# Fitting a minibinder to acyl carrier protein

The surface of acyl carrier protein covered here is mostly helical, with exposed hydrophobic side chains bordered by aspartates and glutamates. The binder was a helical miniprotein of 72 residues. Every structure and outcome below was computed, and none was measured at the bench.

Target sequence: MSNIEERVKKIIVEQLGVDEAEVKNESSFVEDLGADSLDTVELVMALEEEFDTEIPDEEAEKITTVQAAIDYVTSNAQ

Starting binder: GLSFEEFMRMLQAEVRRADREGDEEGLERWLRERLRELEDPEVARRIYEIMEDFKREGESYADFLRRVRRAQ

The two are predicted to dock like this:
Amino acid sequence: MSNIEERVKKIIVEQLGVDEAEVKNESSFVEDLGADSLDTVELVMALEEEFDTEIPDEEAEKITTVQAAIDYVTSNAQ
Amino acid sequence: GLSFEEFMRMLQAEVRRADREGDEEGLERWLRERLRELEDPEVARRIYEIMEDFKREGESYADFLRRVRRAQ
Repeated sequence: MSNIEERVKKIIVEQLGVDEAEVKNESSFVEDLGADSLDTVELVMALEEEFDTEIPDEEAEKITTVQAAIDYVTSNAQ
Repeated sequence: GLSFEEFMRMLQAEVRRADREGDEEGLERWLRERLRELEDPEVARRIYEIMEDFKREGESYADFLRRVRRAQ
């Protein structure tokens, strides 16, 4: 329902080529959604662009699930 | 001249190709050509150094792309 959650999920759908119905908040990009290592880097870059922010490598490494991405953006959407 | 944003979109596609085809040498040649077109010569210099480290140290393509994104 939140604008941030909706925008993050749209990016994930588009970047990973998955159906929207497959994207659960607890989904792992690699283990559940089939992302490879390049997919995860490109996903982080897409998040940076959408939310006009820069995600440090240390934080990007922790963004392994849909919920982690939502949480990061929610905390850093300034 | 290429902006950094345009360069990064092109690089993402080329890294995918190089990874798919196992063509690290082709990626290096492509980079040398594109870096001549990049608008910001300081950024181009940083990317050249990252490319040399990638070749020398055997980084993954994902790590390479991540480092280049940070060169700006």

Each round was compared with the parent, meaning the best design up to that point.

## The binder's scaffold and interface arginines

Round 1 put glutamate in place of binder Arg45, in helix 3, and leucine in place of Glu59, in a loop. Neither had contacts to assign, because the starting design could not be placed reliably on the target. The predicted effect was positive, and both mutations were kept. Neither new residue touched the target consistently, so the contacts did not explain the gain.

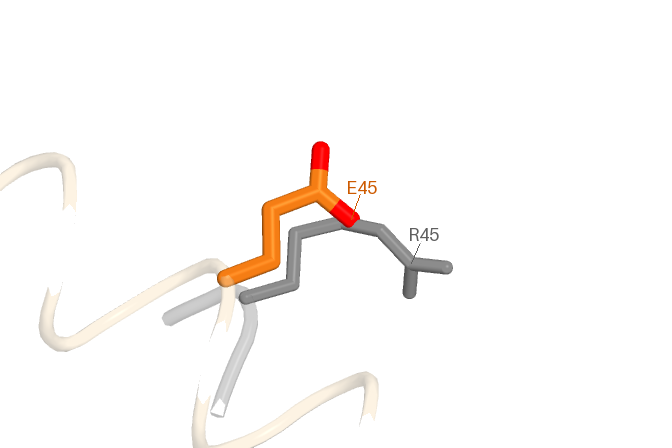
Glutamate in place of binder Arg45, with no target residue in range; close-ups show old side chains gray, new ones orange and target residues blue. Dashes in these pictures mark polar contacts in a single prediction; only those that persist from model to model count as bonds in the text.

Round 2 tried tyrosine in place of Arg16, in binder helix 1, and leucine in place of Arg69, in helix 4. Arg16 had formed salt bridges with target Asp36, Asp39 and Glu42 and leaned on Leu38, while Arg69 had paired with target Glu48 and Asp57 and lain against Met45. The pair was expected to hurt badly and was dropped. No dependable binding arrangement remained, probably because neutral side chains could not replace one or both charges.

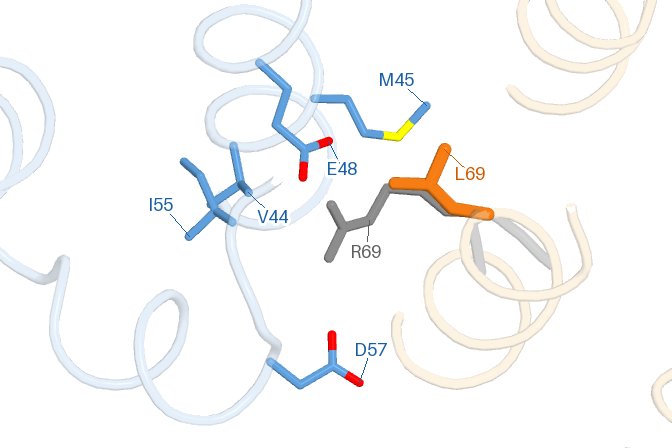
Leucine in place of binder Arg69, overlaid on the parent's pose by target Val44, Met45, Glu48, Ile55 and Asp57.

Round 3 introduced asparagine in place of binder Arg66, which had rested against target Asp57. This was expected to help, and it joined the parent. Asn66 settled against target Val41, binder Arg69 gained contact with target Val44, and binder Arg70 lost its hydrogen bond to the backbone of target Ile55. The shorter side chain may have let helix 4 sit better over the valines.

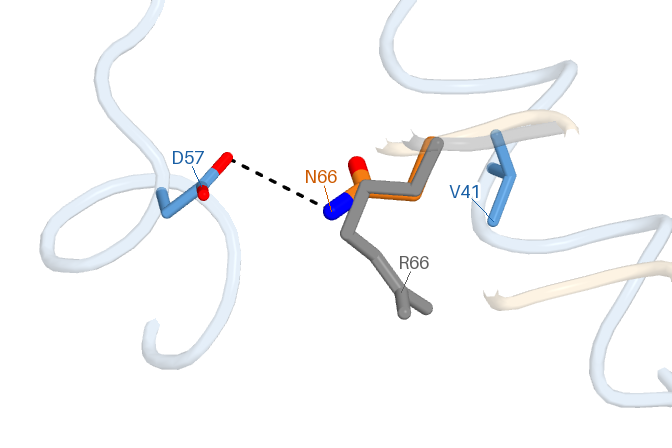
Asparagine in place of binder Arg66, with target Val41 and Asp57.

Round 4 combined lysine in place of binder Arg16 with isoleucine in place of Leu65, in helix 4. Arg16 had held the same acidic cluster as before, and Leu65 had covered target Leu38, Val41 and Met45. The predicted effect was strongly negative, so the parent stayed. The variant had no reliable placement. Lysine keeps the charge but lacks arginine's broad hydrogen-bonding group, and isoleucine branches closer to the backbone than leucine; either difference could have mattered.

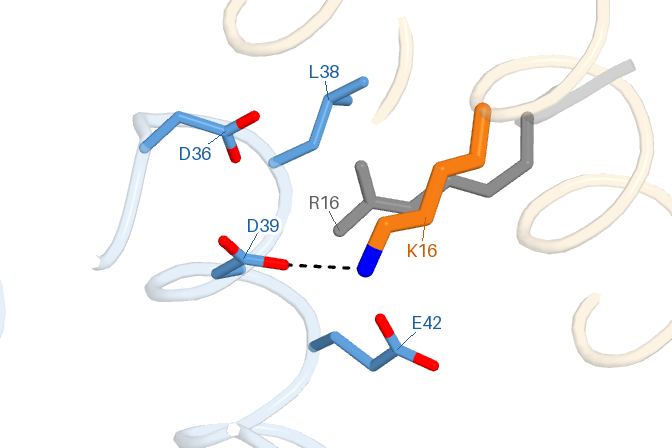
Lysine in place of binder Arg16, with target Asp36, Leu38, Asp39 and Glu42.

## Along binder helices 1 and 4

Round 5 placed glutamate in place of binder Asp19, a helix 1 residue that had only grazed target Leu38. The predicted effect was neutral, and the mutation was not kept. Glu19 grazed the same leucine, so the extra length apparently added little.

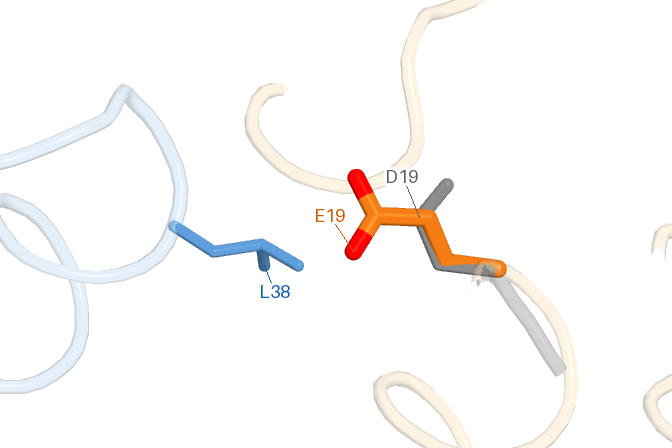
Glutamate in place of binder Asp19, beside target Leu38.

Round 6 brought alanine in place of binder Gln12, which had lain against target Glu42 and Met45, and phenylalanine in place of Met51, a helix 3 residue with no regular target contact. Together they were expected to help, and both were carried forward. Ala12 kept only the Glu42 contact, Phe51 stayed off the interface, and binder Arg70 lost a salt bridge to target Asp57. A closer approach by helix 1 or better internal packing could have been responsible.

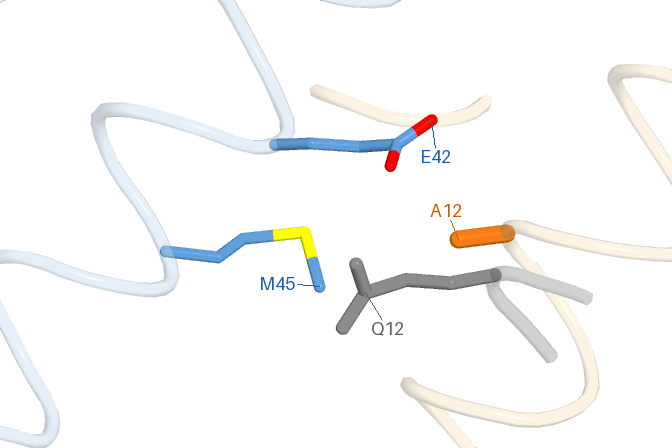
Alanine in place of binder Gln12, with target Glu42 and Met45.

Round 7 tested asparagine in place of binder Arg69 and tyrosine in place of Arg70. Arg69 had touched target Val44, Met45 and Glu48, formed salt bridges with Glu48 and Asp57, and hydrogen-bonded to the Ile55 backbone. Arg70 had merely brushed target Glu54 through Asp57. A large negative effect was predicted, and neither was kept. The binder no longer docked convincingly, plausibly because asparagine lacked the reach and charge of Arg69, though the tyrosine may have contributed.

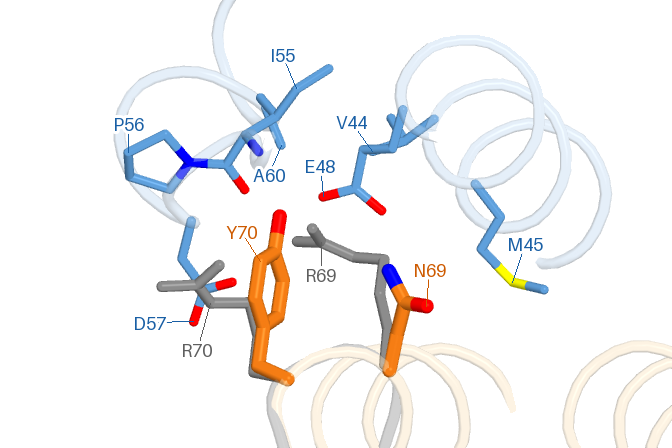
Asparagine and tyrosine in place of binder Arg69 and Arg70, overlaid on the parent's pose near target Met45, Glu48, Ile55 and Asp57.

Round 8 put glutamine in place of both Ala62 and Arg69 in binder helix 4. Ala62 had sat against target Ser37 and Leu38, and Arg69 had the partners just described. These mutations were expected to hurt severely and were discarded. No trustworthy complex emerged. Glutamine may have crowded the space at 62, and at 69 it could offer hydrogen bonds but no salt bridge.

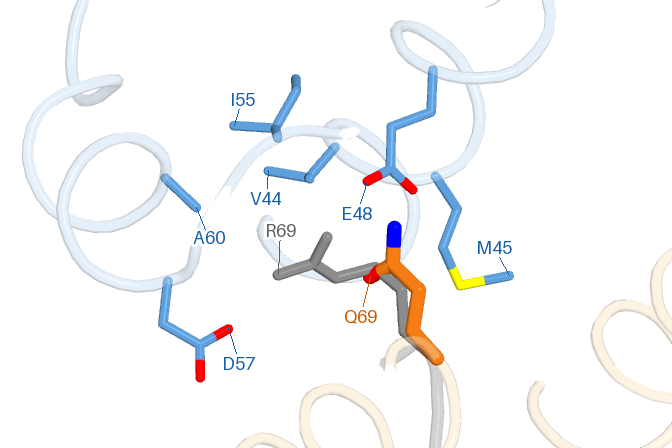
Glutamine in place of binder Arg69, overlaid on the parent's pose near target Val44, Met45, Glu48 and Asp57.

## From target Leu38 to Glu49

Round 9 used asparagine in place of binder Asp19 and methionine in place of Tyr61, in helix 4. Asp19 by then rested on target Leu38, which Tyr61 touched lightly. The predicted effect was heavily negative, and the parent stood. Both new residues kept those contacts, but binder Leu65 came away from target Leu38, suggesting that the neighboring hydrophobic packing had been disturbed.

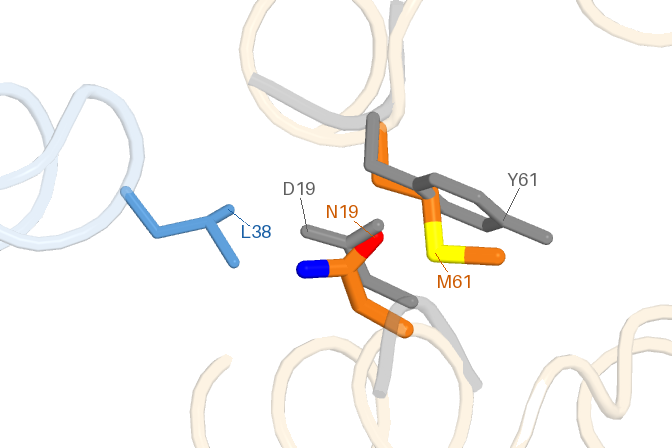
Asparagine and methionine in place of binder Asp19 and Tyr61, around target Leu38.

Round 10 paired glutamate in place of binder Asp19, still against target Leu38, with alanine in place of Val68, a helix 4 residue without lasting target contact. The predicted effect was positive, making this the new parent. Glu19 lay on target Leu38 but near the like charge of Asp36, and Ala68 stayed off the interface. Binder Arg69 also lost its packing against target Glu48. These contacts did not explain the gain. Round 5 hinted that the alanine mattered, but the parent had changed since then.

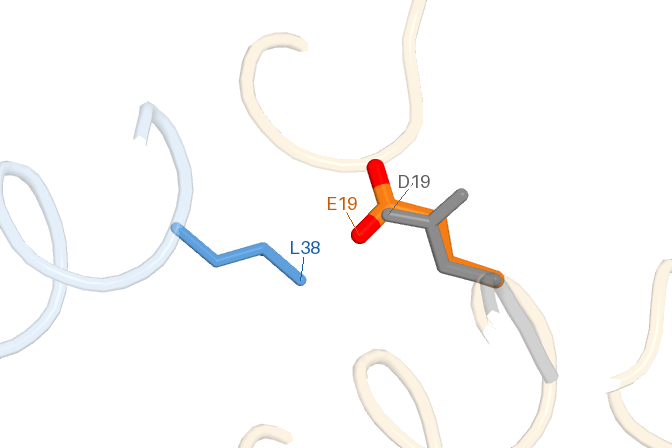
Glutamate in place of binder Asp19, next to target Leu38.

Round 11 tried asparagine in place of binder Arg9, in helix 1, which had formed a salt bridge with target Glu49. It was expected to make little difference, and Arg9 stayed. Asn9 only skimmed target Met45 and Glu49, so that bridge seemed dispensable, perhaps because exposed charges are already well satisfied by water.

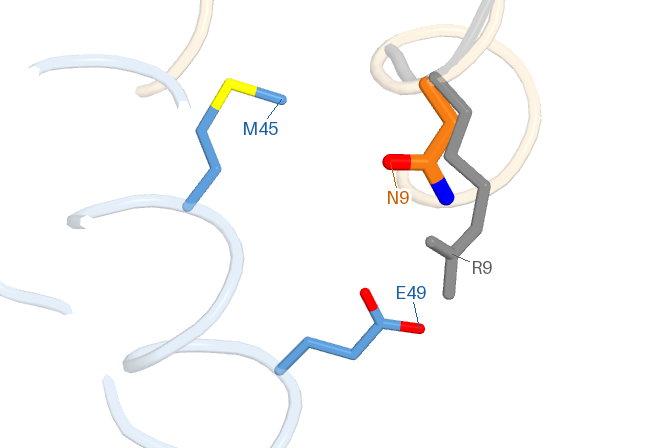
Asparagine in place of binder Arg9, with target Met45 and Glu49.

Round 12 introduced methionine in place of binder Leu65 and tyrosine in place of Asn66. Leu65 had spanned target Leu38, Val41 and Met45, and Asn66 had touched Val41. The pair was expected to hurt greatly and was left behind. Tyr66 still met target Val41, but Met65 held only Leu38, from which binder Glu19 and Ala62 had separated. The longer or bulkier side chains may have shifted the binder off the hydrophobic patch.

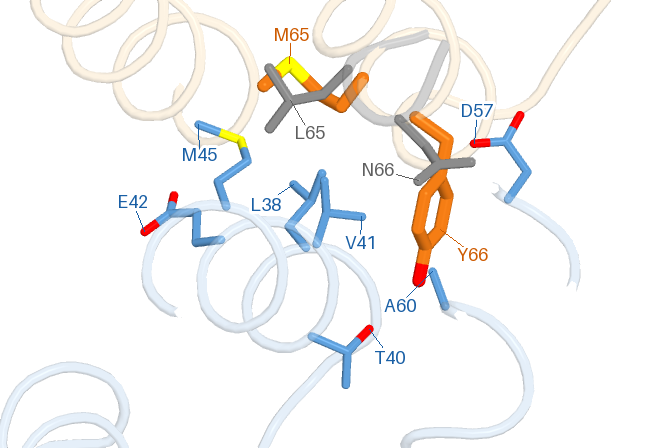
Methionine and tyrosine in place of binder Leu65 and Asn66, near target Leu38, Val41, Met45 and Asp57.

## The interface edges and binder helix 3

Round 13 put tryptophan in place of binder Tyr61, which had brushed target Leu38, and asparagine in place of binder Arg70, by then paired with target Glu54. The predicted effect was sharply negative, and both were dropped. Trp61 touched target Leu38 just as lightly, while Asn70 hydrogen-bonded to target Asp57. Either the lost salt bridge or the larger ring could have been the cause.

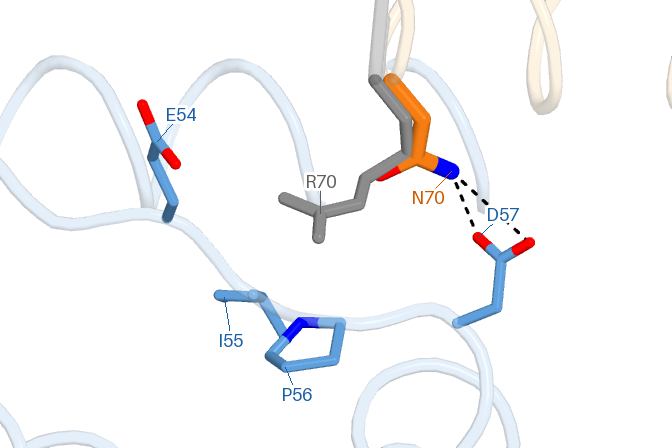
Asparagine in place of binder Arg70, with target Glu54, Ile55, Pro56 and Asp57.

Round 14 combined leucine in place of binder Arg9, the partner of target Glu49, with lysine in place of binder Ala12, which had sat against target Glu42. This was expected to hurt a great deal, leaving the parent unchanged. The variant found no dependable position. Since losing Arg9 had been tolerated earlier, crowding by lysine seemed the likelier cause despite the nearby acid, though leucine was never tested alone.

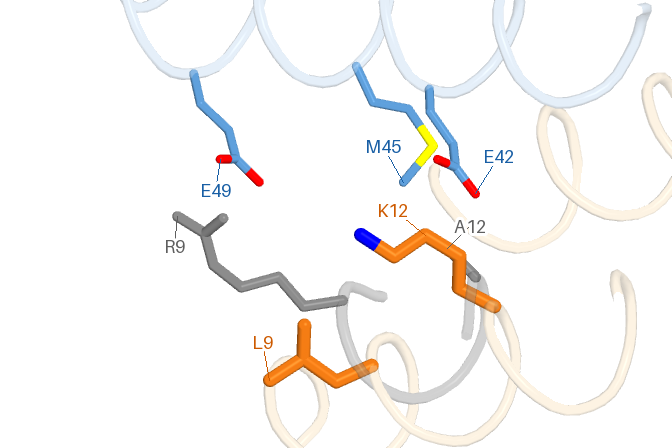
Leucine and lysine in place of binder Arg9 and Ala12, with target Glu42, Met45 and Glu49.

Round 15 tested tryptophan in place of Tyr48, in binder helix 3, which had no consistent target contact. Essentially no effect was predicted, and tyrosine remained. The larger ring did not engage the target either, which probably explained the tolerance.

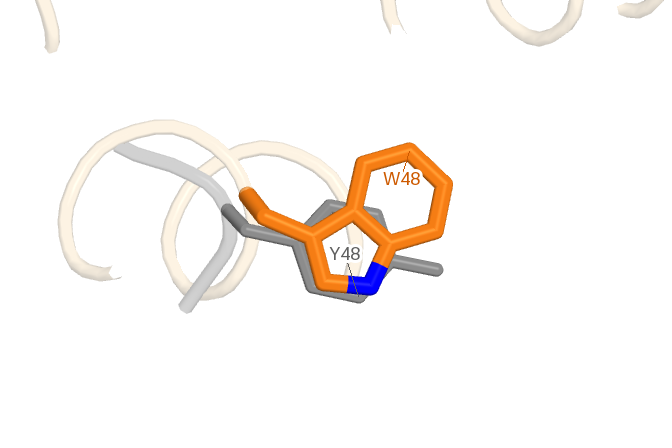
Tryptophan in place of binder Tyr48, with no target residue close enough to show.

Round 16 put arginine in place of the binder's own Glu49, likewise off the interface. It was expected neither to help nor to hurt, and was not adopted. Arg49 found no regular partner, suggesting that positive charge offered little without a target acid in reach.

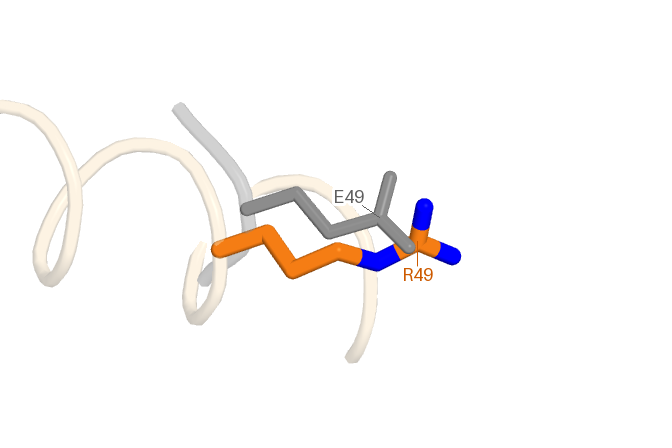
Arginine in place of binder Glu49, with no target residue nearby.

## The hydrophobic patch and its neighboring acids

Round 17 brought methionine in place of binder Leu65, which had covered target Leu38, Val41 and Met45, and valine in place of binder Ala68, which had no steady partner. The predicted effect was large and negative, so neither was retained. Met65 kept target Leu38 and Met45 but missed Val41, Val68 stayed off the interface, and binder Glu19 lost target Leu38. Both methionine variants had thus lost the Val41 contact at 65, suggesting that leucine's shape fitted better, although restoring Val68 may also have cost something.

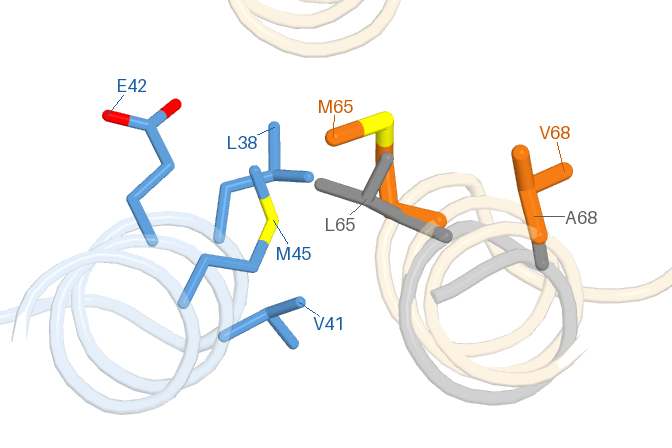
Methionine and valine in place of binder Leu65 and Ala68, with target Leu38, Val41, Glu42 and Met45.

Round 18 tried histidine in place of binder Arg16 and isoleucine in place of Ala62. Arg16 had bridged target Asp36, Asp39 and Glu42, Ala62 had met target Ser37, and both had touched Leu38. The mutations were expected to hurt substantially and were rejected. No reliable complex was predicted. Histidine, shorter and mostly uncharged, probably could not span the acids, and isoleucine may have been too bulky.

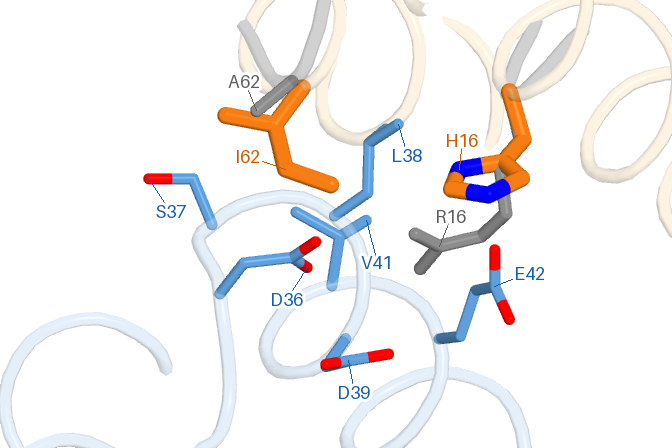
Histidine and isoleucine in place of binder Arg16 and Ala62, overlaid on the parent's pose near target Asp36, Ser37, Leu38, Asp39 and Glu42.

## The whole interface

The best design came from round 10 and carried Ala12, Glu19, Glu45, Phe51, Leu59, Asn66 and Ala68. Their combined predicted effect relative to the start was strongly positive, and the interface was modelled with confidence.

Final binder: GLSFEEFMRMLAAEVRRAEREGDEEGLERWLRERLRELEDPEVAERIYEIFEDFKREGLSYADFLNRARRAQ

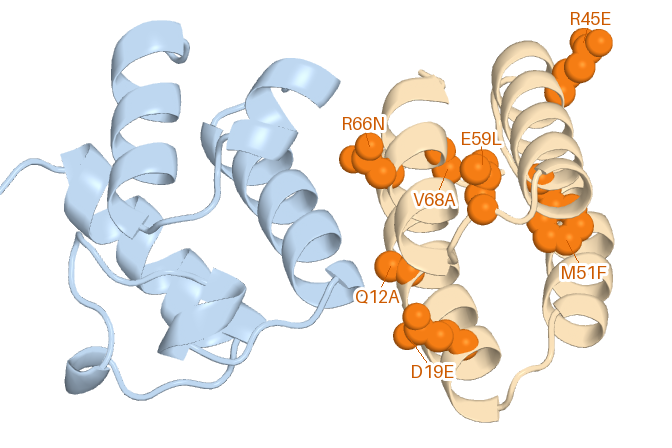
The final complex, with the target pale blue, the binder pale orange and side chains that differ from the start as orange spheres.

The predictions favored a binder that covered target Leu38, Val41 and Met45 and reached the acids on either side. On the binder, that meant leucine at 65, small residues at 12 and 62, and asparagine over arginine at 66, with Met8, Val15 and Glu19 adding packing. Arginine was favored at 16, facing target Asp36, Asp39 and Glu42, and at 69, facing target Glu48 and Asp57, probably because it offers both a long stem for packing and a charged tip.

The predictions disfavored variants that replaced either arginine, reshaped Leu65, enlarged Ala12 or Ala62, or altered Tyr61 or Arg70. All of those mutations came in pairs, so their individual costs remained inferences. Binder Arg9 appeared optional, and the changes at binder positions 48 and 49 offered no predicted gain.